The surface this binder covers belongs to a bacterial DNA-binding transcriptional regulator of the MarR family. It is mostly helical and mixes greasy patches with charged side chains and exposed loop backbone. In this document, every structure and every binding outcome is computed, not measured.

Target sequence: MSNYDRDELIEEIGRGLMRLQSAVDDVDEAAAEYLGVNRTDLRCLGLVVTRGPMTAGELAEATRLTAGALTTALDRLERAGYARRVRDLADRRRVLVEPTDNFPAVAEEIWGETGKEMVDVLLGYSTDELVTAKNFVEQVVGLHVRHTALILEKKRKATGKPEADVRG
Starting binder, the first template: SELEEIEEALEEYEEALEESPDEETTDEVAAALTEIILLLRREYEDDPEAMGWVLLGMMALFFGDDPENAIAYLKRAVRSLQ

A model of the two together, with the target as the first chain:
């Protein structure tokens, strides 16, 4: 394979990643509409699903929401029937936010077919191809995690610096 | 039964993570959980309640990198099938 073919493939993958990001955004918007909640509510629910049950304080920190905005989001999720607050069985002094027993079936309705299709796509690859794909995805995710941290650090320095840096 | 064997395996994996929370044990458990997810999706695809819990398990495992949370969801899936 020539260097020109390699450069084209690299460019196509880069464009593909940008299109994937946009497509995922569209799915999240449609899911929020279908669930009758907003994007903030869906983000909160997604965090407790993927990271496990969280206290309201932990969730506010993770989302960077004010306590009031988070309380409103949790109230909407509870009224919609997708999240609940439960006492932590391991530490009864803690109250955790978690998905309701009804949410998994609703999630299956929205994301189940796509999940099945993704598994079928992956099963179509050889083990060596899957190892390559896994390593690539992990590297790209790692880049984005580091990039997020850098942006937040730049923001902290800009707002935490002497007032001379705050010019309006 | 198959479901009882899966439930016992999930308990065993949970204990392994508690006793040896190192990267090697975590990776081995994650691989085993992936096989369970694929098996449950293949064999019980027409049960939306169970498949919902399996989906949440997959999300916890792959997006959250949290095999303990994934185990909790998969236990719920197995219980709903019984």

On the target, V48 to G52, F103 to E108, W111, G112, K116 and V119 form most of the site, with P99 and D101 nearby. The binder's helix 3 lays M51, W53, L55, L56, M59 and F63 across it. Helix 2 adds L38 and R41, and helix 4 adds N69, Y73 and R76. In each round, substitutions are made together on the template, the best design so far.

Problem: Two substitutions are V54A in helix 3, where V54 has no steady target contact, and N69V at the start of helix 4, where N69 hydrogen-bonds to the backbone of the target's V49. Does the V54A, N69V variant represent an improvement in binding to the target?

Solution: Yes, a predicted improvement, and it becomes the template. V69 gives up the hydrogen bond but packs against the target's R51 and G52, while A54 still touches nothing. R41 also gains a salt bridge with the target's E108. The new nonpolar contact may help, though the two substitutions are not separated.

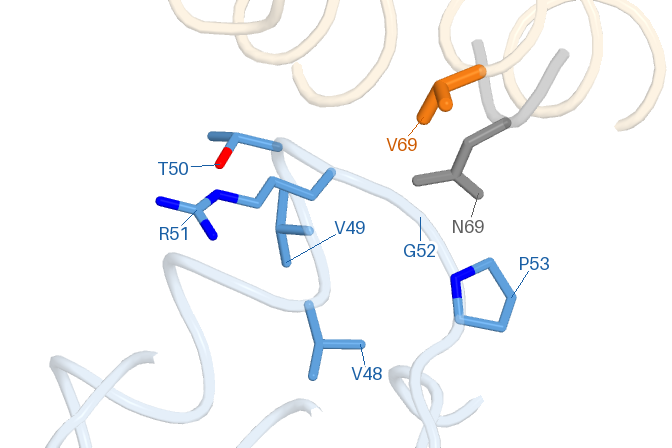
Close-up of N69V, with the old side chain gray, the new one orange and the target's V48, V49, T50, R51, G52 and P53 blue. Here and below, any dashes link polar atoms that lie close in one sampled model; the discussion ignores those that don't recur across predictions.

Problem: R41T removes a helix 2 arginine that pairs with the target's E108 and hydrogen-bonds to the backbone of G112. M58F enlarges a helix 3 side chain that only grazes G115. Is R41T with M58F an upgrade over the running best for binding?

Solution: No, it's a predicted downgrade, and the template stays. T41 rests on the target's K116 and F58 reaches M118, but L56 loses F103 and F63 loses T50. Threonine has no charge to offer E108, which may contribute.

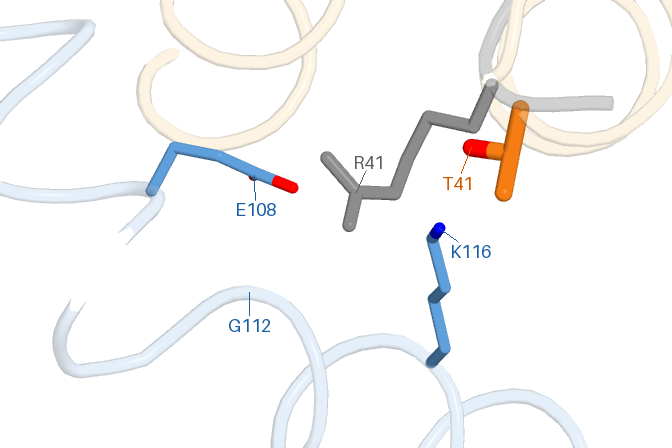
Close-up of R41T with the target's E108, G112 and K116.

Problem: Three helix 3 substitutions are M51N, where M51 packs on the target's E108; M59S, where M59 packs on V49 and W111; and F62Y, where F62 has no steady contact. For binding to the target, is this variant an upgrade or a downgrade?

Solution: Neither; it is predicted to be a sideways move, and the template stays. N51 still packs on E108, S59 merely brushes V49 and T50, and Y62 remains unengaged. The binder's R41 also ends up near the target's K116, a like charge. These contacts alone don't explain why the loss at M59 costs so little.

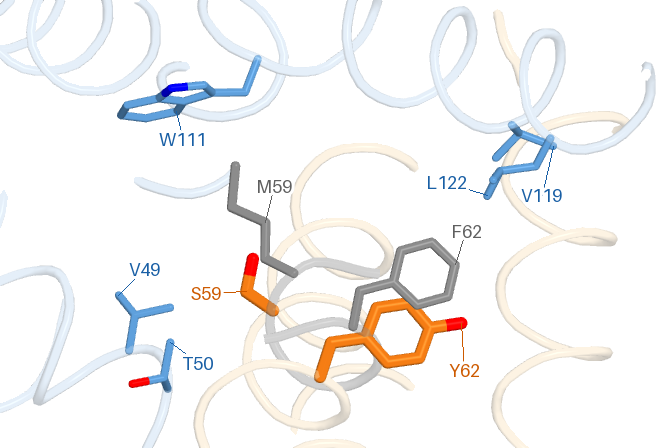
Close-up of M59S and F62Y with the target's V49, T50, W111, V119 and L122.

Problem: In helix 3, E49Y changes a residue without steady contact, L56D replaces a leucine packed on the target's V49, F103 and P104, and G64T adds a side chain beside T50. Compare the variant with the running best: which is predicted to bind the target more tightly?

Solution: The template does, by a large predicted margin, so it stays. Y49 gains A105 and T64 gains T50 and R51, yet D56 keeps only V49, and M59 loses W111. A likely reason is that a charged aspartate suits this greasy pocket poorly, though the other two substitutions may share the blame.

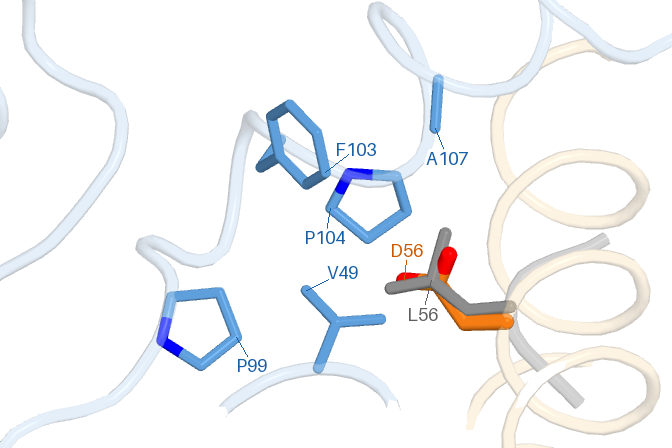
Close-up of L56D with the target's V49, P99, F103, P104 and A107.

Problem: Helix 2 takes D27A, at a residue with no steady target contact, and R41K, at the arginine that bridges to the target's E108 and hydrogen-bonds to the backbone of G112. Should D27A with R41K go into the affinity-maturation round?

Solution: Optional; predicted binding seems unaffected, and the template stays. K41 keeps the salt bridge with E108 but loses the hydrogen bond to G112, and A27 touches nothing. Lysine carries the same positive charge, which probably preserves most of what this position offers.

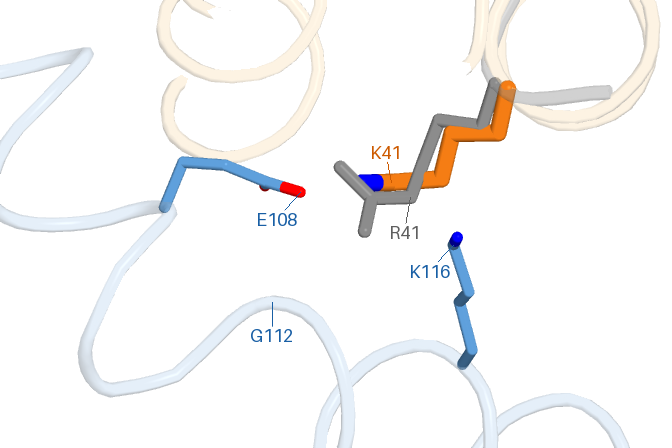
Close-up of R41K with the target's E108, G112 and K116.

Problem: F62L changes a helix 3 residue with no steady contact, G64V adds bulk where glycine grazes the target's T50, and V69Y enlarges the helix 4 valine packed on R51 and G52. Does this variant represent an improvement in binding to the target?

Solution: No, a large predicted regression; the template stays. Y69 packs on R51, G52 and P53, and V64 packs on R51, so contacts are gained rather than lost. They don't explain the result. Crowding from two larger side chains is one possible cause, but nothing here isolates it.

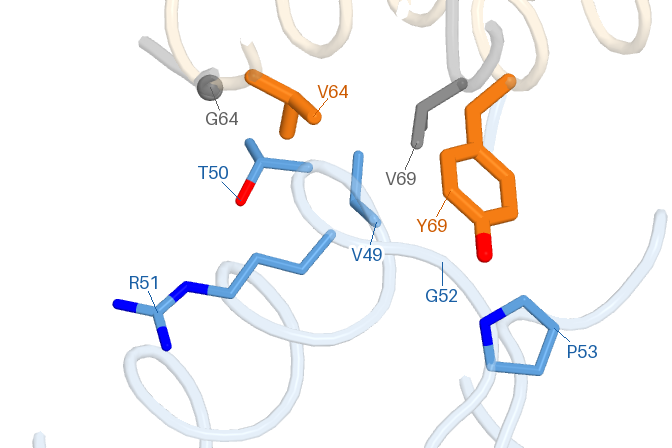
Close-up of V69Y and G64V with the target's V49, T50, R51, G52 and P53.

Problem: Near the start of helix 3, E49D shortens an acidic residue without steady contact, and G52R puts a long charged side chain where glycine skims the target's P104, A105 and E108. Is E49D with G52R an upgrade over the running best for binding?

Solution: No, it's a predicted downgrade, and the template stays. R52 packs on all three residues, and L55 gains E108 and G112. In exchange, R41 loses its salt bridge with E108, M51 loses E108 and L56 loses F103. The bulky newcomer probably displaces useful neighbors.

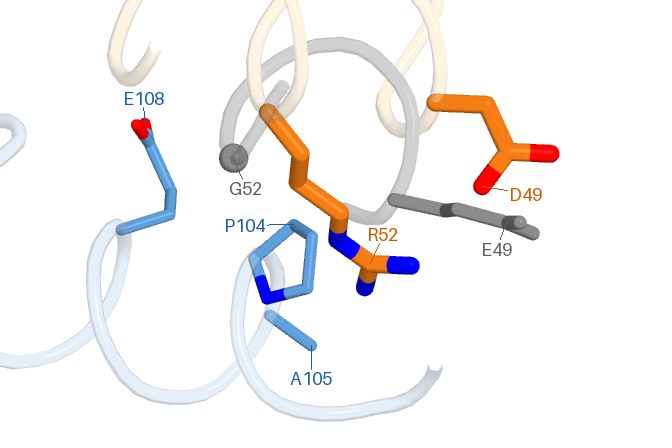
Close-up of G52R and E49D with the target's P104, A105 and E108.

Problem: F62Y adds a hydroxyl to a helix 3 residue with no steady contact, and V69A trims the helix 4 valine packed on the target's R51 and G52. For binding to the target, is the F62Y, V69A variant an upgrade or a downgrade?

Solution: A predicted downgrade; the template stays. A69 just skims R51 and G52, and Y62 still touches nothing, although L55 gains E108. Alanine's smaller nonpolar surface is the likelier culprit, since F62Y also appears in a variant that ranks level.

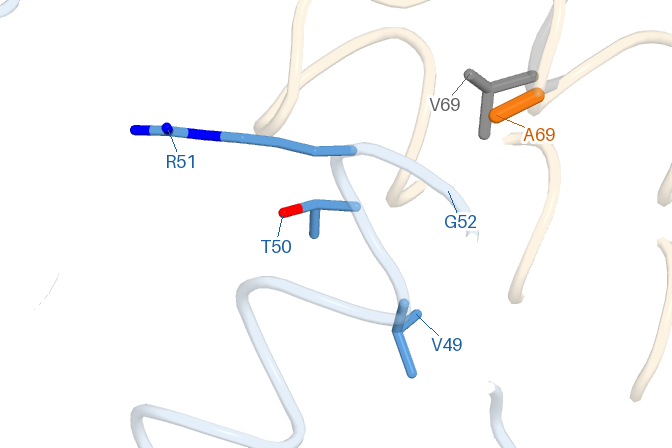
Close-up of V69A with the target's V49, T50, R51 and G52.

Problem: F62I alters a helix 3 residue without steady contact. Y73V replaces a helix 4 tyrosine that packs on the target's V49 and hydrogen-bonds to its backbone. Compare the F62I, Y73V variant with the running best: which is predicted to bind the target more tightly?

Solution: The template does, by a wide predicted margin, and it stays. V73 has no steady contact, the binder's pose shifts, and M59 loses W111. Valine can supply neither tyrosine's hydrogen bond nor its aromatic ring, a plausible reason, though F62I is also present.

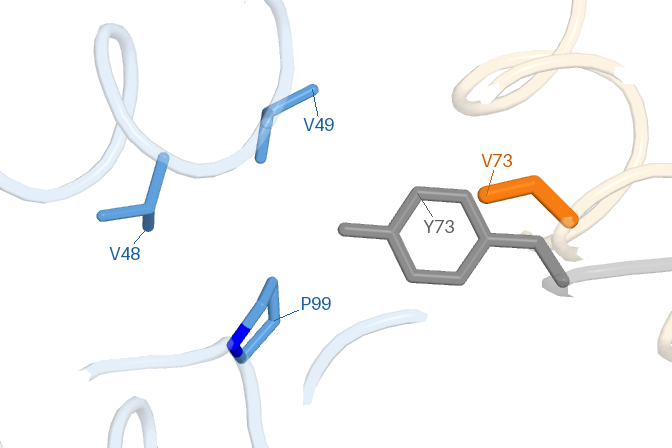
Close-up of Y73V with the target's V48, V49 and P99.

Problem: G52L and A60H enlarge two helix 3 residues, the first skimming the target's P104, A105 and E108, the second V49 and T50. Y73V again removes the tyrosine that holds V49. Should this trio go into the affinity-maturation round?

Solution: No; it is predicted to undermine binding severely, and the template stays. The model doesn't settle on a trustworthy placement, so new contacts can't be read. Losing Y73 may matter here too, but added bulk at two sites could be equally responsible.

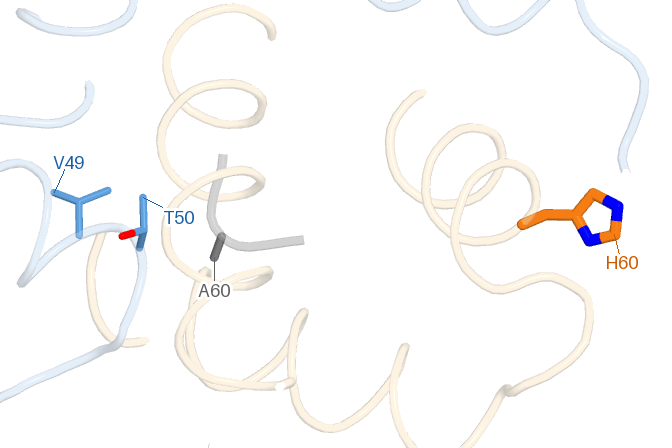
Close-up of A60H, laid onto the earlier design's pose, with the target's V49 and T50.

Problem: In helix 3, M51N alters a residue packed on the target's E108, and M59F one packed on V49 and W111. In helix 4, R76F removes a salt bridge with D101. Does this variant represent an improvement in binding to the target?

Solution: No; predicted binding is neither better nor worse, and the template stays. N51 still packs on E108 and F59 on V49 and W111, while F76 touches nothing steadily and R41 again sits near K116. Phenylalanine is nonpolar like methionine, which fits the retained packing. The lost salt bridge has no visible net cost.

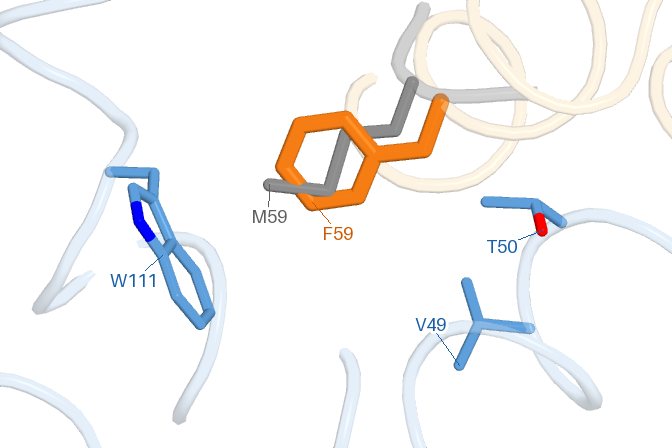
Close-up of M59F with the target's V49, T50 and W111.

Problem: P48N changes a helix 3 residue grazing the target's A105 and E108, M51H one packed on E108, and Y73M the helix 4 tyrosine that packs on V49 and hydrogen-bonds to its backbone. Is this variant an upgrade over the running best for binding?

Solution: No, it's a predicted downgrade, and the template stays. N48 and H51 both pack on E108, and M73 still packs on V49 but without the hydrogen bond. Methionine's side chain can't replace that polar contact, a likely part of the loss.

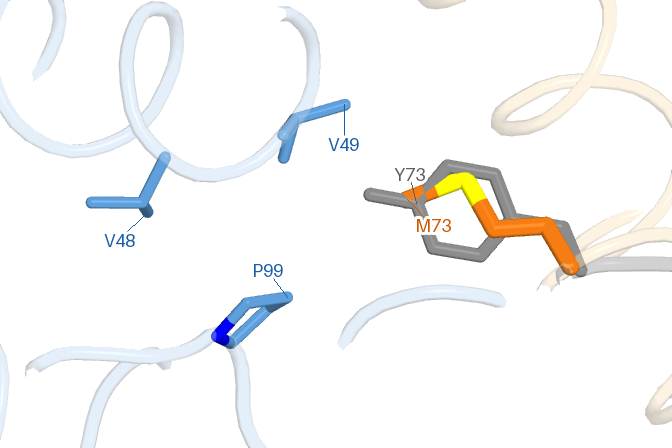
Close-up of Y73M with the target's V48, V49 and P99.

Problem: Helix 2 takes L38F, where leucine packs on the target's V119, and R41L, where arginine bridges to E108 and hydrogen-bonds to the backbone of G112. For binding to the target, is the L38F, R41L variant an upgrade or a downgrade?

Solution: Neither; a predicted sideways move, so the template stays. F38 packs on V119 and L123, and the binder's R42 also reaches L123. L41 only skims K116 and V119, and M51 loses E108. Extra nonpolar packing may offset the lost polar contacts.

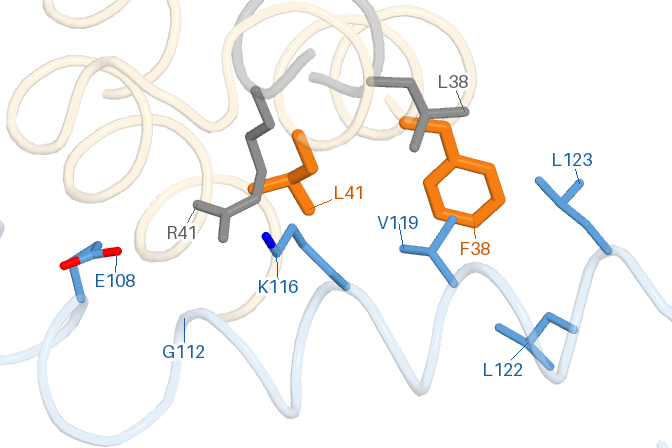
Close-up of L38F and R41L with the target's E108, G112, K116, V119, L122 and L123.

Problem: In helix 3, E49Q neutralizes a residue without steady contact and G52A adds a methyl near the target's P104, A105 and E108. In helix 4, Y73F removes only the hydroxyl that bonds to V49's backbone. Compare the variant with the running best: which is predicted to bind more tightly?

Solution: The template does, and it stays. F73 now barely meets V49 and P99. A52 packs on P104 and L55 gains E108, but R41 loses its bond to G112, M51 loses E108 and L56 loses F103. The missing hydroxyl is a plausible cause, with G52A not excluded.

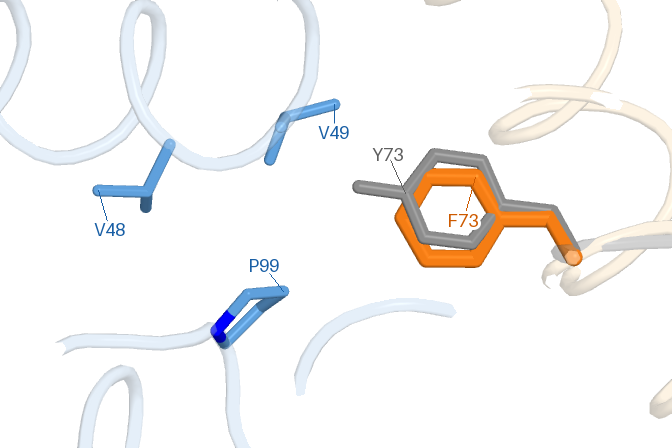
Close-up of Y73F with the target's V48, V49 and P99.

Problem: Helix 2 takes L38R, putting a positive charge where leucine packs on the target's V119, and L39I, at a residue with no steady contact. Should L38R with L39I go into the affinity-maturation round?

Solution: Optional; predicted binding seems unaffected, and the template stays. R38 loses V119 and finds no steady partner, and I39 touches nothing. The packing at L38 is perhaps a minor contribution at the edge of the interface.

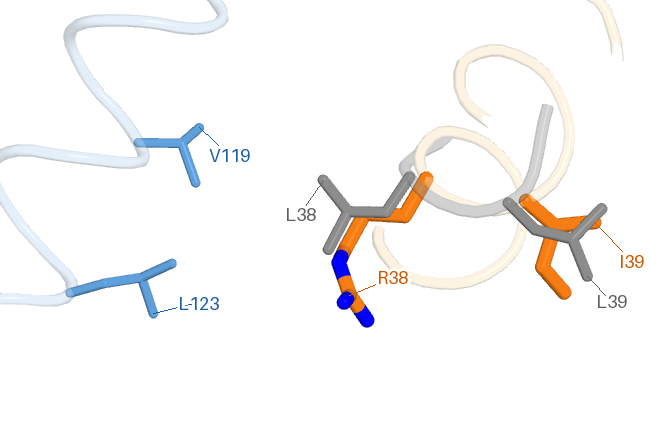
Close-up of L38R and L39I with the target's V119 and L123.

Problem: R41Y removes the helix 2 charge that pairs with the target's E108, along with the hydrogen bond to G112's backbone. F62W enlarges a helix 3 residue without steady contact. Does the R41Y, F62W variant represent an improvement in binding to the target?

Solution: No; predicted binding is about level, and the template stays. Y41 packs on K116, and W62 packs on M118, V119 and L122. Tryptophan's large nonpolar surface may make up for the lost salt bridge.

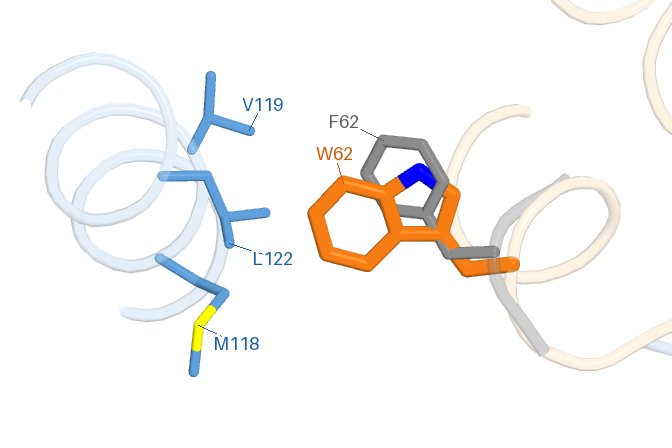
Close-up of F62W with the target's M118, V119 and L122.

Problem: E18A changes a helix 1 residue without steady contact, P48K a helix 3 residue grazing the target's A105 and E108, and D66N a loop residue, also without steady contact, just before helix 4. Is this variant an upgrade over the running best for binding?

Solution: Yes, it's a predicted upgrade, and it becomes the template. N66 hydrogen-bonds to the backbone of the target's R51, while K48 still only grazes A105 and E108 and A18 touches nothing. The new hydrogen bond is the clearest candidate, but no variant isolates it.

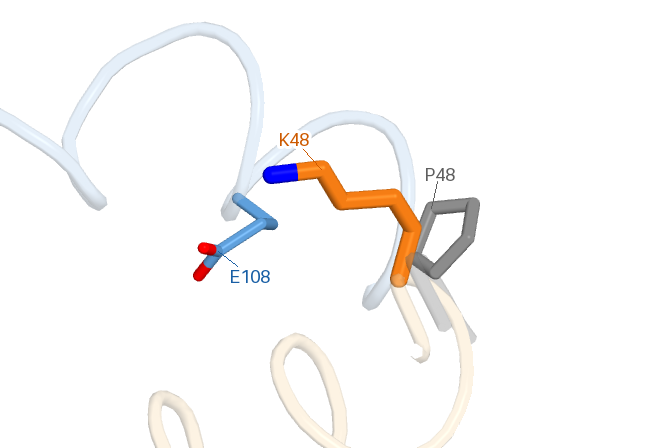
Close-up of P48K with the target's E108.

Problem: T25I changes a helix 2 residue without steady contact, F63Q a helix 3 residue grazing the target's T50, and R76K the helix 4 arginine bridging to D101. For binding to the target, is this variant an upgrade or a downgrade?

Solution: Neither; a predicted sideways move, and the template stays. Q63 packs on T50, I25 touches nothing, and K76 keeps the salt bridge with D101, as its matching positive charge would suggest.

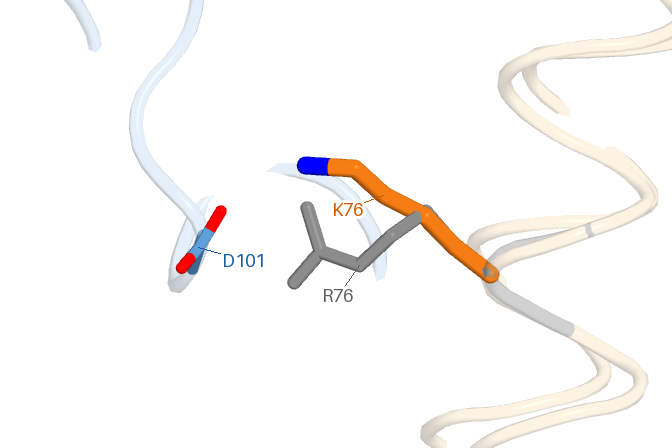
Close-up of R76K with the target's D101.

The best design overall is therefore the template carrying V54A, N69V, E18A, P48K and D66N, predicted to bind far better than the starting binder.

Final binder: SELEEIEEALEEYEEALAESPDEETTDEVAAALTEIILLLRREYEDDKEAMGWALLGMMALFFGDNPEVAIAYLKRAVRSLQ

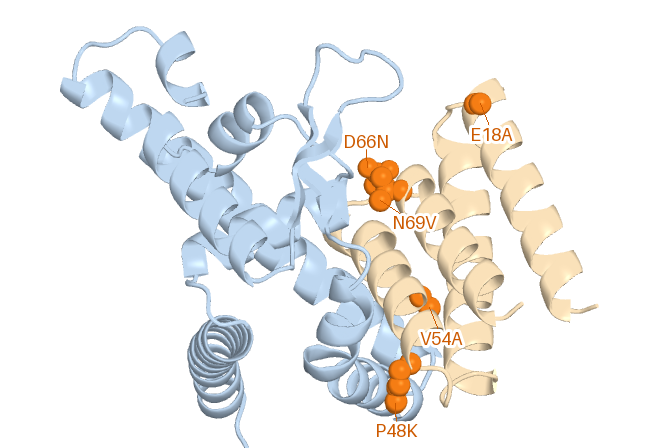
The whole final complex, with the target pale blue, the binder pale orange and the side chains that differ from the start shown as orange spheres.

What does this target want from a binder? The predictions most consistently favor tyrosine at 73, packing on V49 and hydrogen-bonding to its backbone: every variant with valine, methionine or phenylalanine there ranks lower, though always alongside other substitutions. At 69 they favor a mid-sized nonpolar side chain against R51 and G52; variants with alanine or tyrosine there fare worse. Leucine at 56 suits the greasy pocket of V49, F103 and P104, and aspartate looks like a poor fit. Asparagine at 66 is promising for its bond to R51's backbone, but unproven alone.

The predictions advise against adding bulk at glycines 52 and 64, again with doubt, because those changes never come alone. Other positions look forgiving. Position 41 tolerates lysine, and leucine or tyrosine in combination, while its threonine variant ranks lower. Positions 38, 59 and 76 accept quite different side chains without clear predicted cost. A visible contact, then, is not always one that binding is predicted to depend on.